The target is an ArsR family transcriptional regulator from a Burkholderiaceae bacterium: MKLQCKHIPTRPILEFIGSFNGEWCFTFHNHERSVFNVIGDIPWNLALAKMRSLIRRGLVSGCGCGCRGDFVLTEKGKAYLNEAQ

The starting binder is an antibody Fv: VH: EVQLQESGPSLVKPSQTLSLTCSVTGDSISLYYWSWIRKFPGNKLEYMGYINFLGLTIYHPSLKSRISITRDTSKNQYYLQLNSVTTEDTATYYCASRLPFVWGAGTTVTVSS VL: DIVLTQSPATLSVTPGDSVSLSCRASQSGGTSLHWYQQKSHESPRLLIKYASRSASGIPSRFSGSGSGTDFTLSINSVETEDFGMYFCQQKNGGEYTFGGGTKLEIK

A model of the two together, with the target as the first chain:
């Protein structure tokens, strides 16, 4: 089966980003705030596609350009994490 | 809080297959990735591999011909199989979370005639 | 292959002493370096994540520093419960590497 970005779970990524209290998170490897610390070694293109989806949904603010990301939670992203507690 | 518990036989004969189960509570194995690690006599640790949220696996190169990590998401369990074991595979086997590792209790497996 | 070299292999101290444990990586992995404690007959426990951040519930006497290839775990005023093994662990790309460990023992 071909891996698609929709198969990547949303909540773990948002919890990870939120744990840094507004410090920027990234798509590049070997950094404590890299989203790869949560989702493992998946193709870079899919990780980026997932982050673009989170940005489109208004859950994450940042750049989907493929450079760094610079991701932080929006207020909507924080509200998402408070659901179904 | 995520908790991991290994189960399986404590004694396996050479040339047989070592099979272990990791039971996970407090989190779903349909999320993240989930690891197997072993500690040899003499306190040497070896990362064996993981299975991720899609069922895709990564293995240590030295084990790649003999290792299989699988899962059953309905039971929230994942499994280790190590084929054709020798006495060099005697170790304490841990299941662990994604990084940074939360470790299971560990299970000691002796490979002996 | 990446190698993590921990030194010293054994460190004998009296409770109340302050100590530093070294971990040197053969290749830089940024701050993707973690410290675990393993006491006799227990599984490893996370102490310090990403070189310098304390894990939840870890006493403040434990601290970590370093980046790149040179990392240090510091223990201010060692307590009797602190004796045991200490391991560093690096992720660099897809490679997961453990150090050989430092044994902290009572003098």
């Amino acid at each position: 089966m071909k891996l698609q970005c929709k198969h990547i779970p949303t909540r773990p990524i948002l919890e990870f980003i939120g744990s840094f209290n507004g410090e920027w998170c990234f798509t590049f490897h070997n950094h404590e705030r890299s989203v790869f610390n949560v989702i493992g070694d998946i193709p870079w293109n899919l990780a980026l596609a997932k982050m673009r989806s989170l940005i489109r949904r208004g859950l994450v603010s940042g750049c989907g350009c493929g450079c760094r990301g610079d991701f932080v939670l929006t207020e909507k992203g924080k509200a998402y994490l408070n659901e179904a507690q | 809080e995520v908790q991991l518990q290994e189960s399986g036989p404590s004694l396996v004969k050479p040339s047989q297959t070592l099979s272990l189960t990791c039971s996970v509570t407090g989190d779903s194995i349909s999320l993240y990735y989930w690891s197997w690690i072993r500690k040899f006599p003499g306190n040497k640790l070896e990362y064996m591999g993981y299975i991720n949220f899609l069922g895709l696996t990564i293995y240590h190169p030295s084990l790649k011909s003999r290792i299989s990590i699988t899962r059953d998401t309905s039971k929230n369990q994942y499994y280790l199989q190590l084929n054709s074991v020798t006495t060099e595979d005697t170790a304490t086997y841990y299941c662990a979370s994604r990084l940074p590792f939360v470790w299971g209790a560990g299970t000691t497996v002796t490979v002996s005639s | 292959d990446i190698v993590l070299t921990q030194s010293p292999a054994t460190l004998s101290v009296t409770p109340g002493d302050s100590v530093s444990l070294s971990c040197r990586a053969s290749q830089s992995g940024g701050t993707s370096l973690h410290w675990y404690q393993q006491k006799s007959h227990e599984s490893p426990r996370l102490l310090i994540k990403y070189a310098s951040r304390s894990a939840s519930g870890i006493p403040s006497r434990f601290s970590g520093s370093g980046s790149g290839t040179d990392f240090t775990l510091s223990i201010n005023s060692v307590e009797t419960e602190d004796f045991g093994m200490y391991f560093c662990q690096q992720k660099n790309g897809g490679e997961y590497t453990f150090g050989g460990g430092t044994k902290l023992e009572i003098k």

Binder residues carry H: for the heavy chain or L: for the light chain and are numbered sequentially along each. Residues without a prefix belong to the target.

The site mixes loops and helices. H:Phe53 and H:Leu54 lie against the target's N-terminal stretch, from Leu3 to Pro9, while H:Leu31 and H:Tyr32 meet Pro12. Several acidic residues have polar partners: Glu15 pairs with H:Tyr32, Asp41 with H:Tyr50 and L:Lys91, and Glu32 with L:Arg53.

All structures and binding effects here come from computation rather than measurement. Each replacement is made in the working design, the best so far, and judged against it.

## Design 1: H:L54F

Problem: Does H:L54F loosen the binder's predicted hold on the target?

Solution: No, the modelled hold becomes firmer. Leucine touches Leu3 and His7, and phenylalanine keeps both while reaching Met1 and Lys2. Its broad ring probably covers the target's N-terminus better. H:L54F joins the working design.

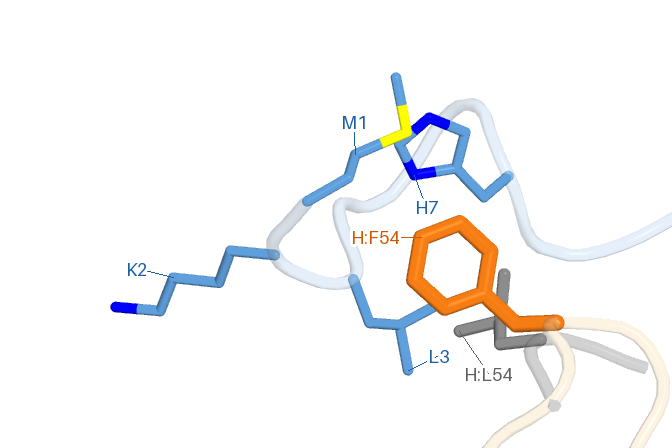
H:L54F beside Met1, Lys2, Leu3 and His7, with the old side chain gray, the new one orange and target residues blue. Here and below, any dashes link polar atoms that lie close in one sampled model; the description keeps to bonds found in a majority of the models.

## Design 2: L:Y50Q

Problem: What affinity change is expected from L:Y50Q?

Solution: A predicted decrease. Tyrosine rests against Glu32 and Asn37 and hydrogen-bonds to the latter. Glutamine keeps only the Glu32 contact, suggesting that it lacks the shape and reach to span both. L:Tyr50 stays.

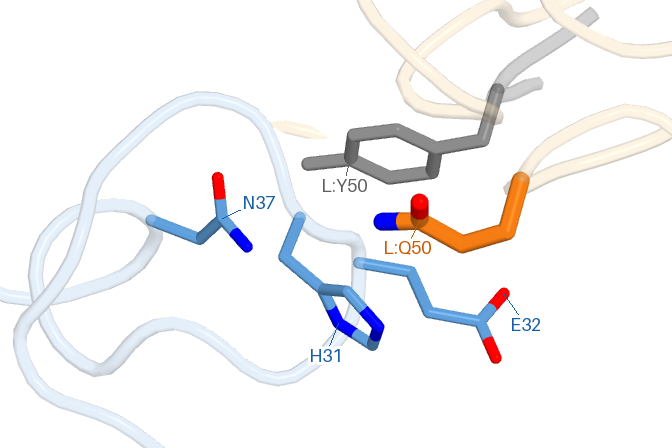
L:Y50Q with target residues His31, Glu32 and Asn37.

## Design 3: H:P100K

Problem: Is the modelled effect of H:P100K on affinity enhancing, neutral or detrimental?

Solution: Enhancing. Proline has no steady target contact, whereas lysine forms a salt bridge with Glu15. Elsewhere, H:Tyr33 gains a hydrogen bond to the Val38 backbone, H:Leu99 meets Val38 and L:Arg53 meets Phe20, while H:Leu31, H:Tyr32 and H:Tyr33 each give up some packing. The benefit may come from both the charge pair and this resettling. H:P100K is carried forward.

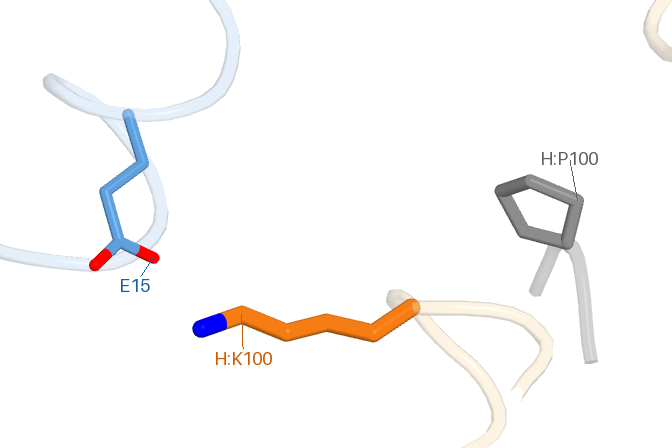
H:P100K near Glu15, with the old binder laid onto the new pose.

## Design 4: H:Y32K

Problem: Does H:Y32K enhance predicted binding?

Solution: No, it is greatly diminished. Tyrosine lies against Pro12 and Glu15 and hydrogen-bonds to the glutamate. Lysine could in principle pair with that acid, but the variant cannot be placed on the target with confidence, so its contacts are unknown. Losing the ring's packing is one plausible cause. H:Tyr32 stays.

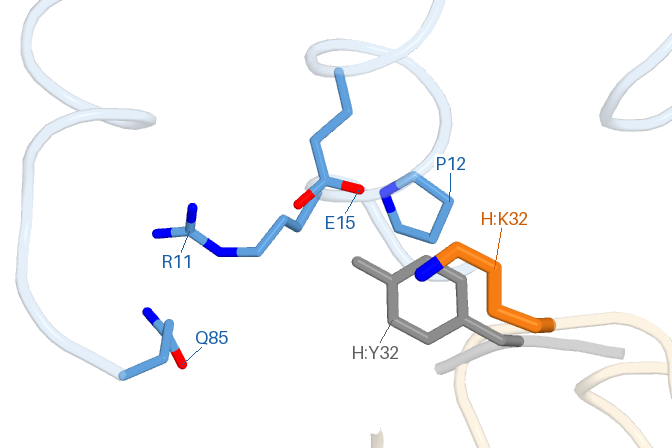
H:Y32K with target residues Arg11, Pro12, Glu15 and Gln85.

## Design 5: H:F54E

Problem: Is H:F54E tolerated without loss of computed affinity?

Solution: No, the computed loss is large. Phenylalanine covers Met1, Lys2, Leu3 and His7, while glutamate retains only Leu3. Even with Lys2 nearby, this patch seems to prefer a broad nonpolar face to a negative charge. The working design keeps H:Phe54.

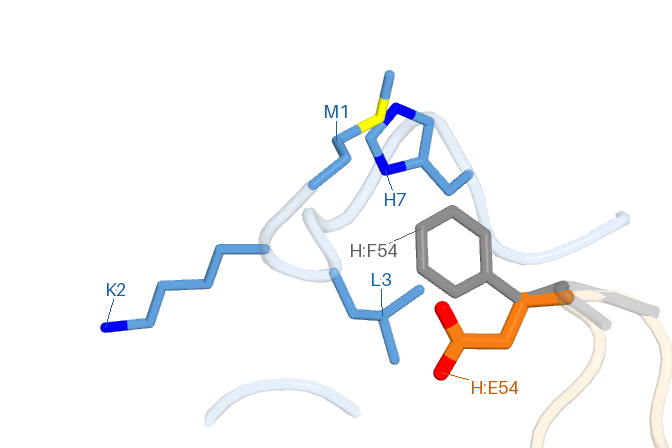
H:F54E beside the target's Met1, Lys2, Leu3 and His7.

## Design 6: H:L31W

Problem: Does H:L31W weaken the modelled grip on the target?

Solution: Yes, the predicted grip is reduced. Leucine now touches only Pro9, and tryptophan adds Arg11, Pro12 and Gln85. Meanwhile, the H:Tyr33 hydrogen bond moves from the backbone of Val38 to that of Gly40. The bulky ring may shift the loop, though the contacts alone do not explain the loss. H:Leu31 stays.

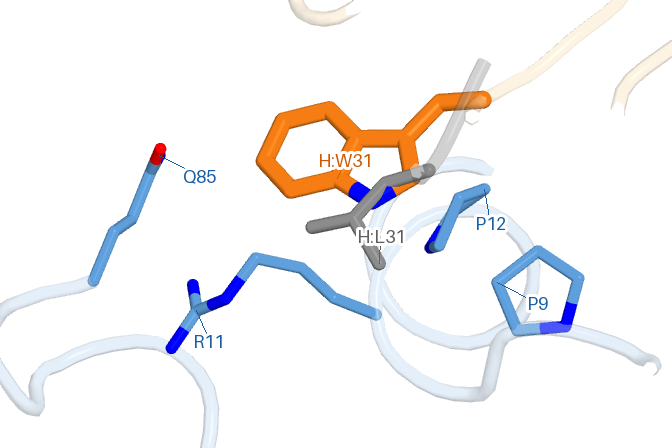
H:L31W among target residues Pro9, Arg11, Pro12 and Gln85.

## Design 7: H:Y33I

Problem: How is affinity expected to change with H:Y33I?

Solution: It is predicted to fall. Tyrosine hydrogen-bonds to the Val38 backbone, whereas isoleucine, shorter and without a hydroxyl, only grazes that residue. H:Phe54 also loses Met1 and Lys2 while picking up Ile8, so the cost may extend beyond the missing bond. H:Tyr33 is retained.

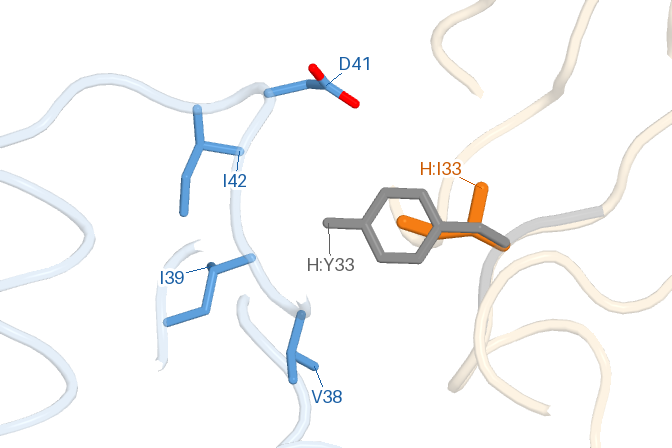
H:Y33I with target residues Val38, Ile39, Asp41 and Ile42.

## Design 8: L:S32T

Problem: How should the predicted effect of L:S32T be classified: enhancing, neutral or detrimental?

Solution: Neutral. Serine and threonine both just brush Asn30 and Asn37. The added methyl group apparently finds little to gain or disturb, and the working design keeps serine.

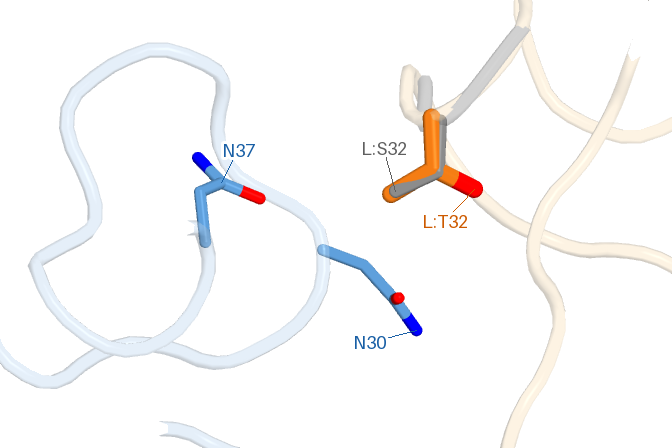
L:S32T near the target's Asn30 and Asn37.

## Design 9: H:L31Y

Problem: Is computed binding enhanced by H:L31Y?

Solution: No, it is diminished. Tyrosine adds Pro12 to leucine's Pro9 contact, and H:Leu99 gains Phe16 and Asn37. However, H:Lys100 loses its salt bridge to Glu15, H:Phe53 leaves His7, and the H:Tyr33 bond again switches to Gly40. Accommodating a ring here may cost more than it returns. Leucine remains.

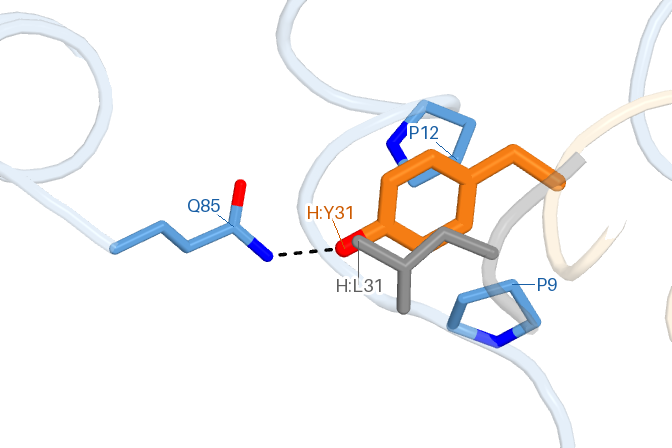
H:L31Y beside target residues Pro9, Pro12 and Gln85.

## Design 10: H:L31D

Problem: Can the binder take H:L31D without losing predicted affinity?

Solution: No, predicted affinity drops. Aspartate touches Pro9 just as leucine does, so the contacts offer no explanation. One possibility is the cost of drawing a charged group out of water and against a nonpolar proline. The replacement is discarded.

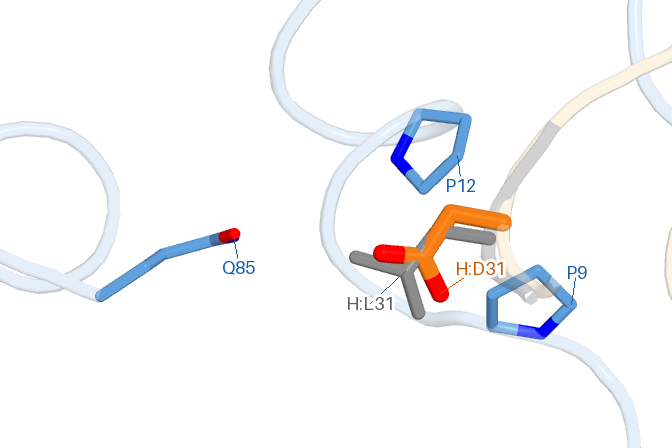
H:L31D with the target's Pro9, Pro12 and Gln85.

## Design 11: H:L99Q

Problem: Does H:L99Q reduce how well the binder is predicted to hold on?

Solution: No, the modelled hold tightens. Glutamine preserves leucine's packing against Val38 and adds a hydrogen bond to its backbone. H:Tyr33 moves its own bond from Val38 to the Gly40 backbone, and H:Tyr50 settles against Asp41. The gain probably reflects more of this backbone finding polar partners. H:L99Q enters the working design.

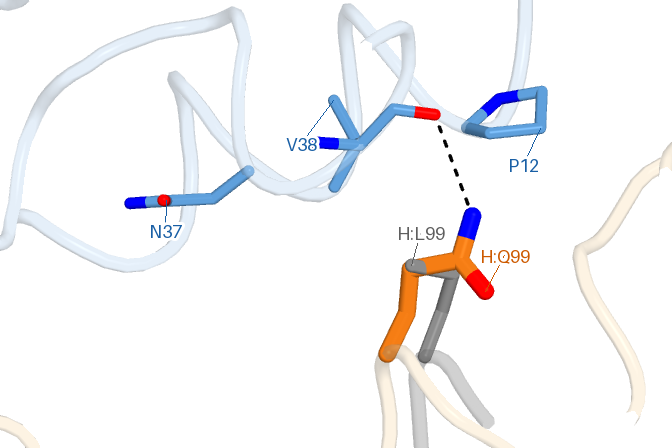
H:L99Q near target residues Pro12, Asn37 and Val38.

## Design 12: H:N52Y

Problem: What is the expected affinity change for H:N52Y?

Solution: A large computed decrease. Asparagine only skims Ile42, while tyrosine makes a hydrogen bond to the Asp41 backbone. That exchange does not account for the result, though the ring may be too bulky for this spot. H:Asn52 stays.

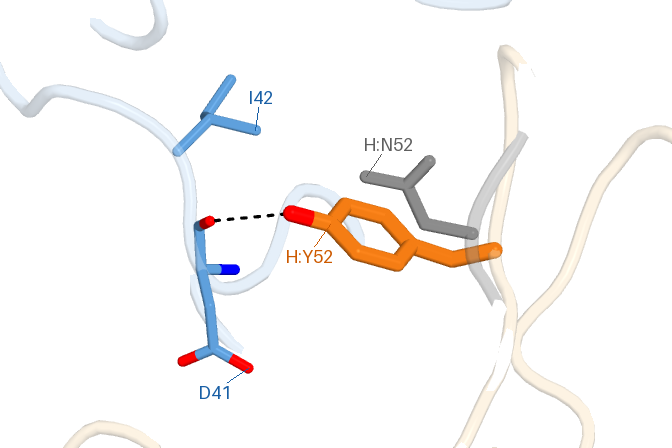
H:N52Y beside the target's Asp41 and Ile42.

## Design 13: H:F54L

Problem: Is the reversion H:F54L enhancing, neutral or detrimental for modelled affinity?

Solution: Strongly detrimental. Leucine keeps Leu3 and His7 but lets go of Met1 and Lys2. Although H:Leu31 regains Pro12, H:Phe53 loses Leu3, His7 and Ile42, which suggests that the ring of H:Phe54 also helps seat its neighbor. Phenylalanine is kept.

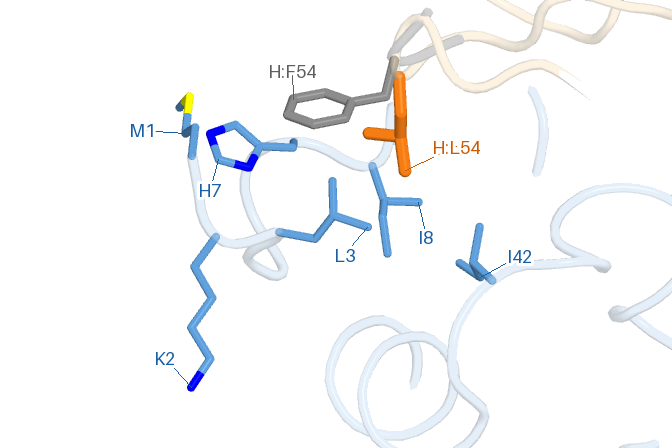
H:F54L with target residues Met1, Lys2, Leu3, His7, Ile8 and Ile42.

## Design 14: H:L56R

Problem: Does H:L56R improve predicted binding?

Solution: No, it is essentially unaltered. Leucine scarcely reaches Leu3, whereas arginine hydrogen-bonds to the Met1 backbone. Some packing is gained elsewhere, but H:Tyr33 and H:Gln99 lose their bonds to the target backbone, and H:Tyr50 loses its packing against Asp41. The changes appear to cancel, and H:Leu56 stays.

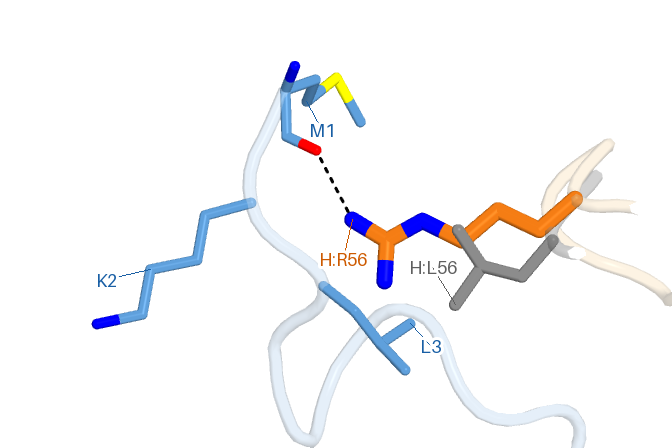
H:L56R near the target's Met1, Lys2 and Leu3.

## Design 15: H:F54S

Problem: Is H:F54S tolerated with no loss of expected affinity?

Solution: No, expected affinity falls sharply. Where phenylalanine spreads across Met1, Lys2, Leu3 and His7, serine makes only glancing contact with Leu3. H:Phe53 loses Leu3 as well. A small polar side chain seems to leave the patch uncovered, so H:Phe54 remains.

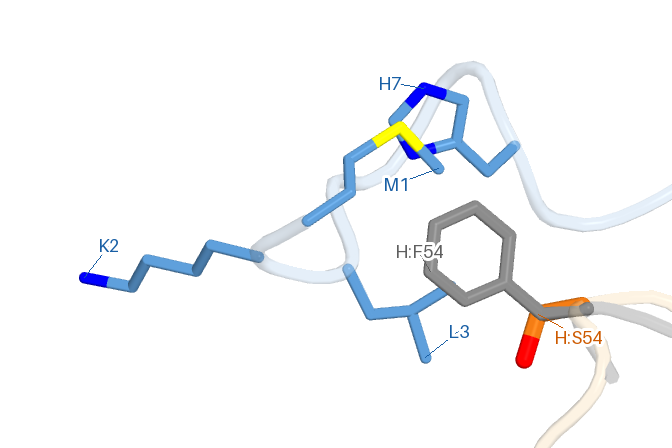
H:F54S beside target residues Met1, Lys2, Leu3 and His7.

## What this target wants

The best design overall combines H:L54F, H:P100K and H:L99Q. Its interface is modelled with confidence, and it is predicted to bind far better than the start.

Its sequence is: VH: EVQLQESGPSLVKPSQTLSLTCSVTGDSISLYYWSWIRKFPGNKLEYMGYINFFGLTIYHPSLKSRISITRDTSKNQYYLQLNSVTTEDTATYYCASRQKFVWGAGTTVTVSS VL: DIVLTQSPATLSVTPGDSVSLSCRASQSGGTSLHWYQQKSHESPRLLIKYASRSASGIPSRFSGSGSGTDFTLSINSVETEDFGMYFCQQKNGGEYTFGGGTKLEIK

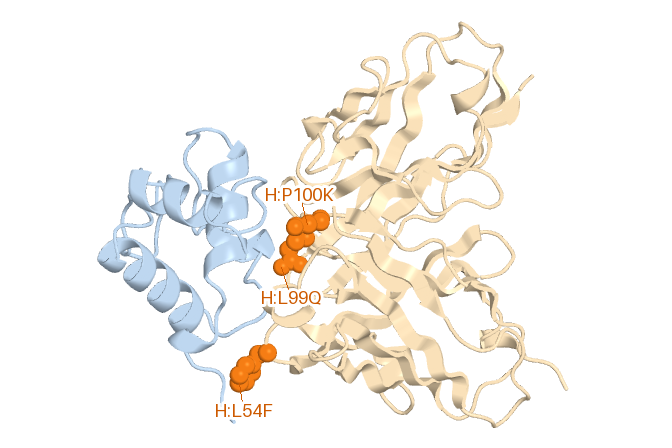
The whole final complex, with the target pale blue, the binder pale orange and side chains that differ from the start as orange spheres.

The predictions favor aromatic cover for the target's N-terminal stretch, supplied by H:Phe53 and H:Phe54. The evidence is strongest at H:54, where leucine, glutamate and serine all fall short. They also favor tyrosines that combine packing with a hydrogen bond: H:Tyr32 at Pro12 and Glu15, H:Tyr33 at Ile39 and Gly40, and L:Tyr50 at Glu32 and Asn37. At H:99, they prefer glutamine, which can both touch Val38 and bond to its backbone.

Positive charges meet the target's acids in the final model. H:Arg98 and L:Lys91 pair with Asp41, and L:Arg53 pairs with Glu23 and Glu32 despite sitting near Arg33, though none of these binder positions is varied here. Lysine is favored over proline at H:100, but its Glu15 salt bridge is not among the final contacts, so that pairing may not be the whole reason.

The predictions argue against removing the rings at H:32, H:33, H:54 or L:50, against trading H:Leu31 for a large aromatic or an aspartate, and against enlarging H:Asn52 to tyrosine. Threonine at L:32 and arginine at H:56 make little computed difference. An added contact is no guarantee of better predicted binding, so judge each replacement together with what its neighbors gain and lose.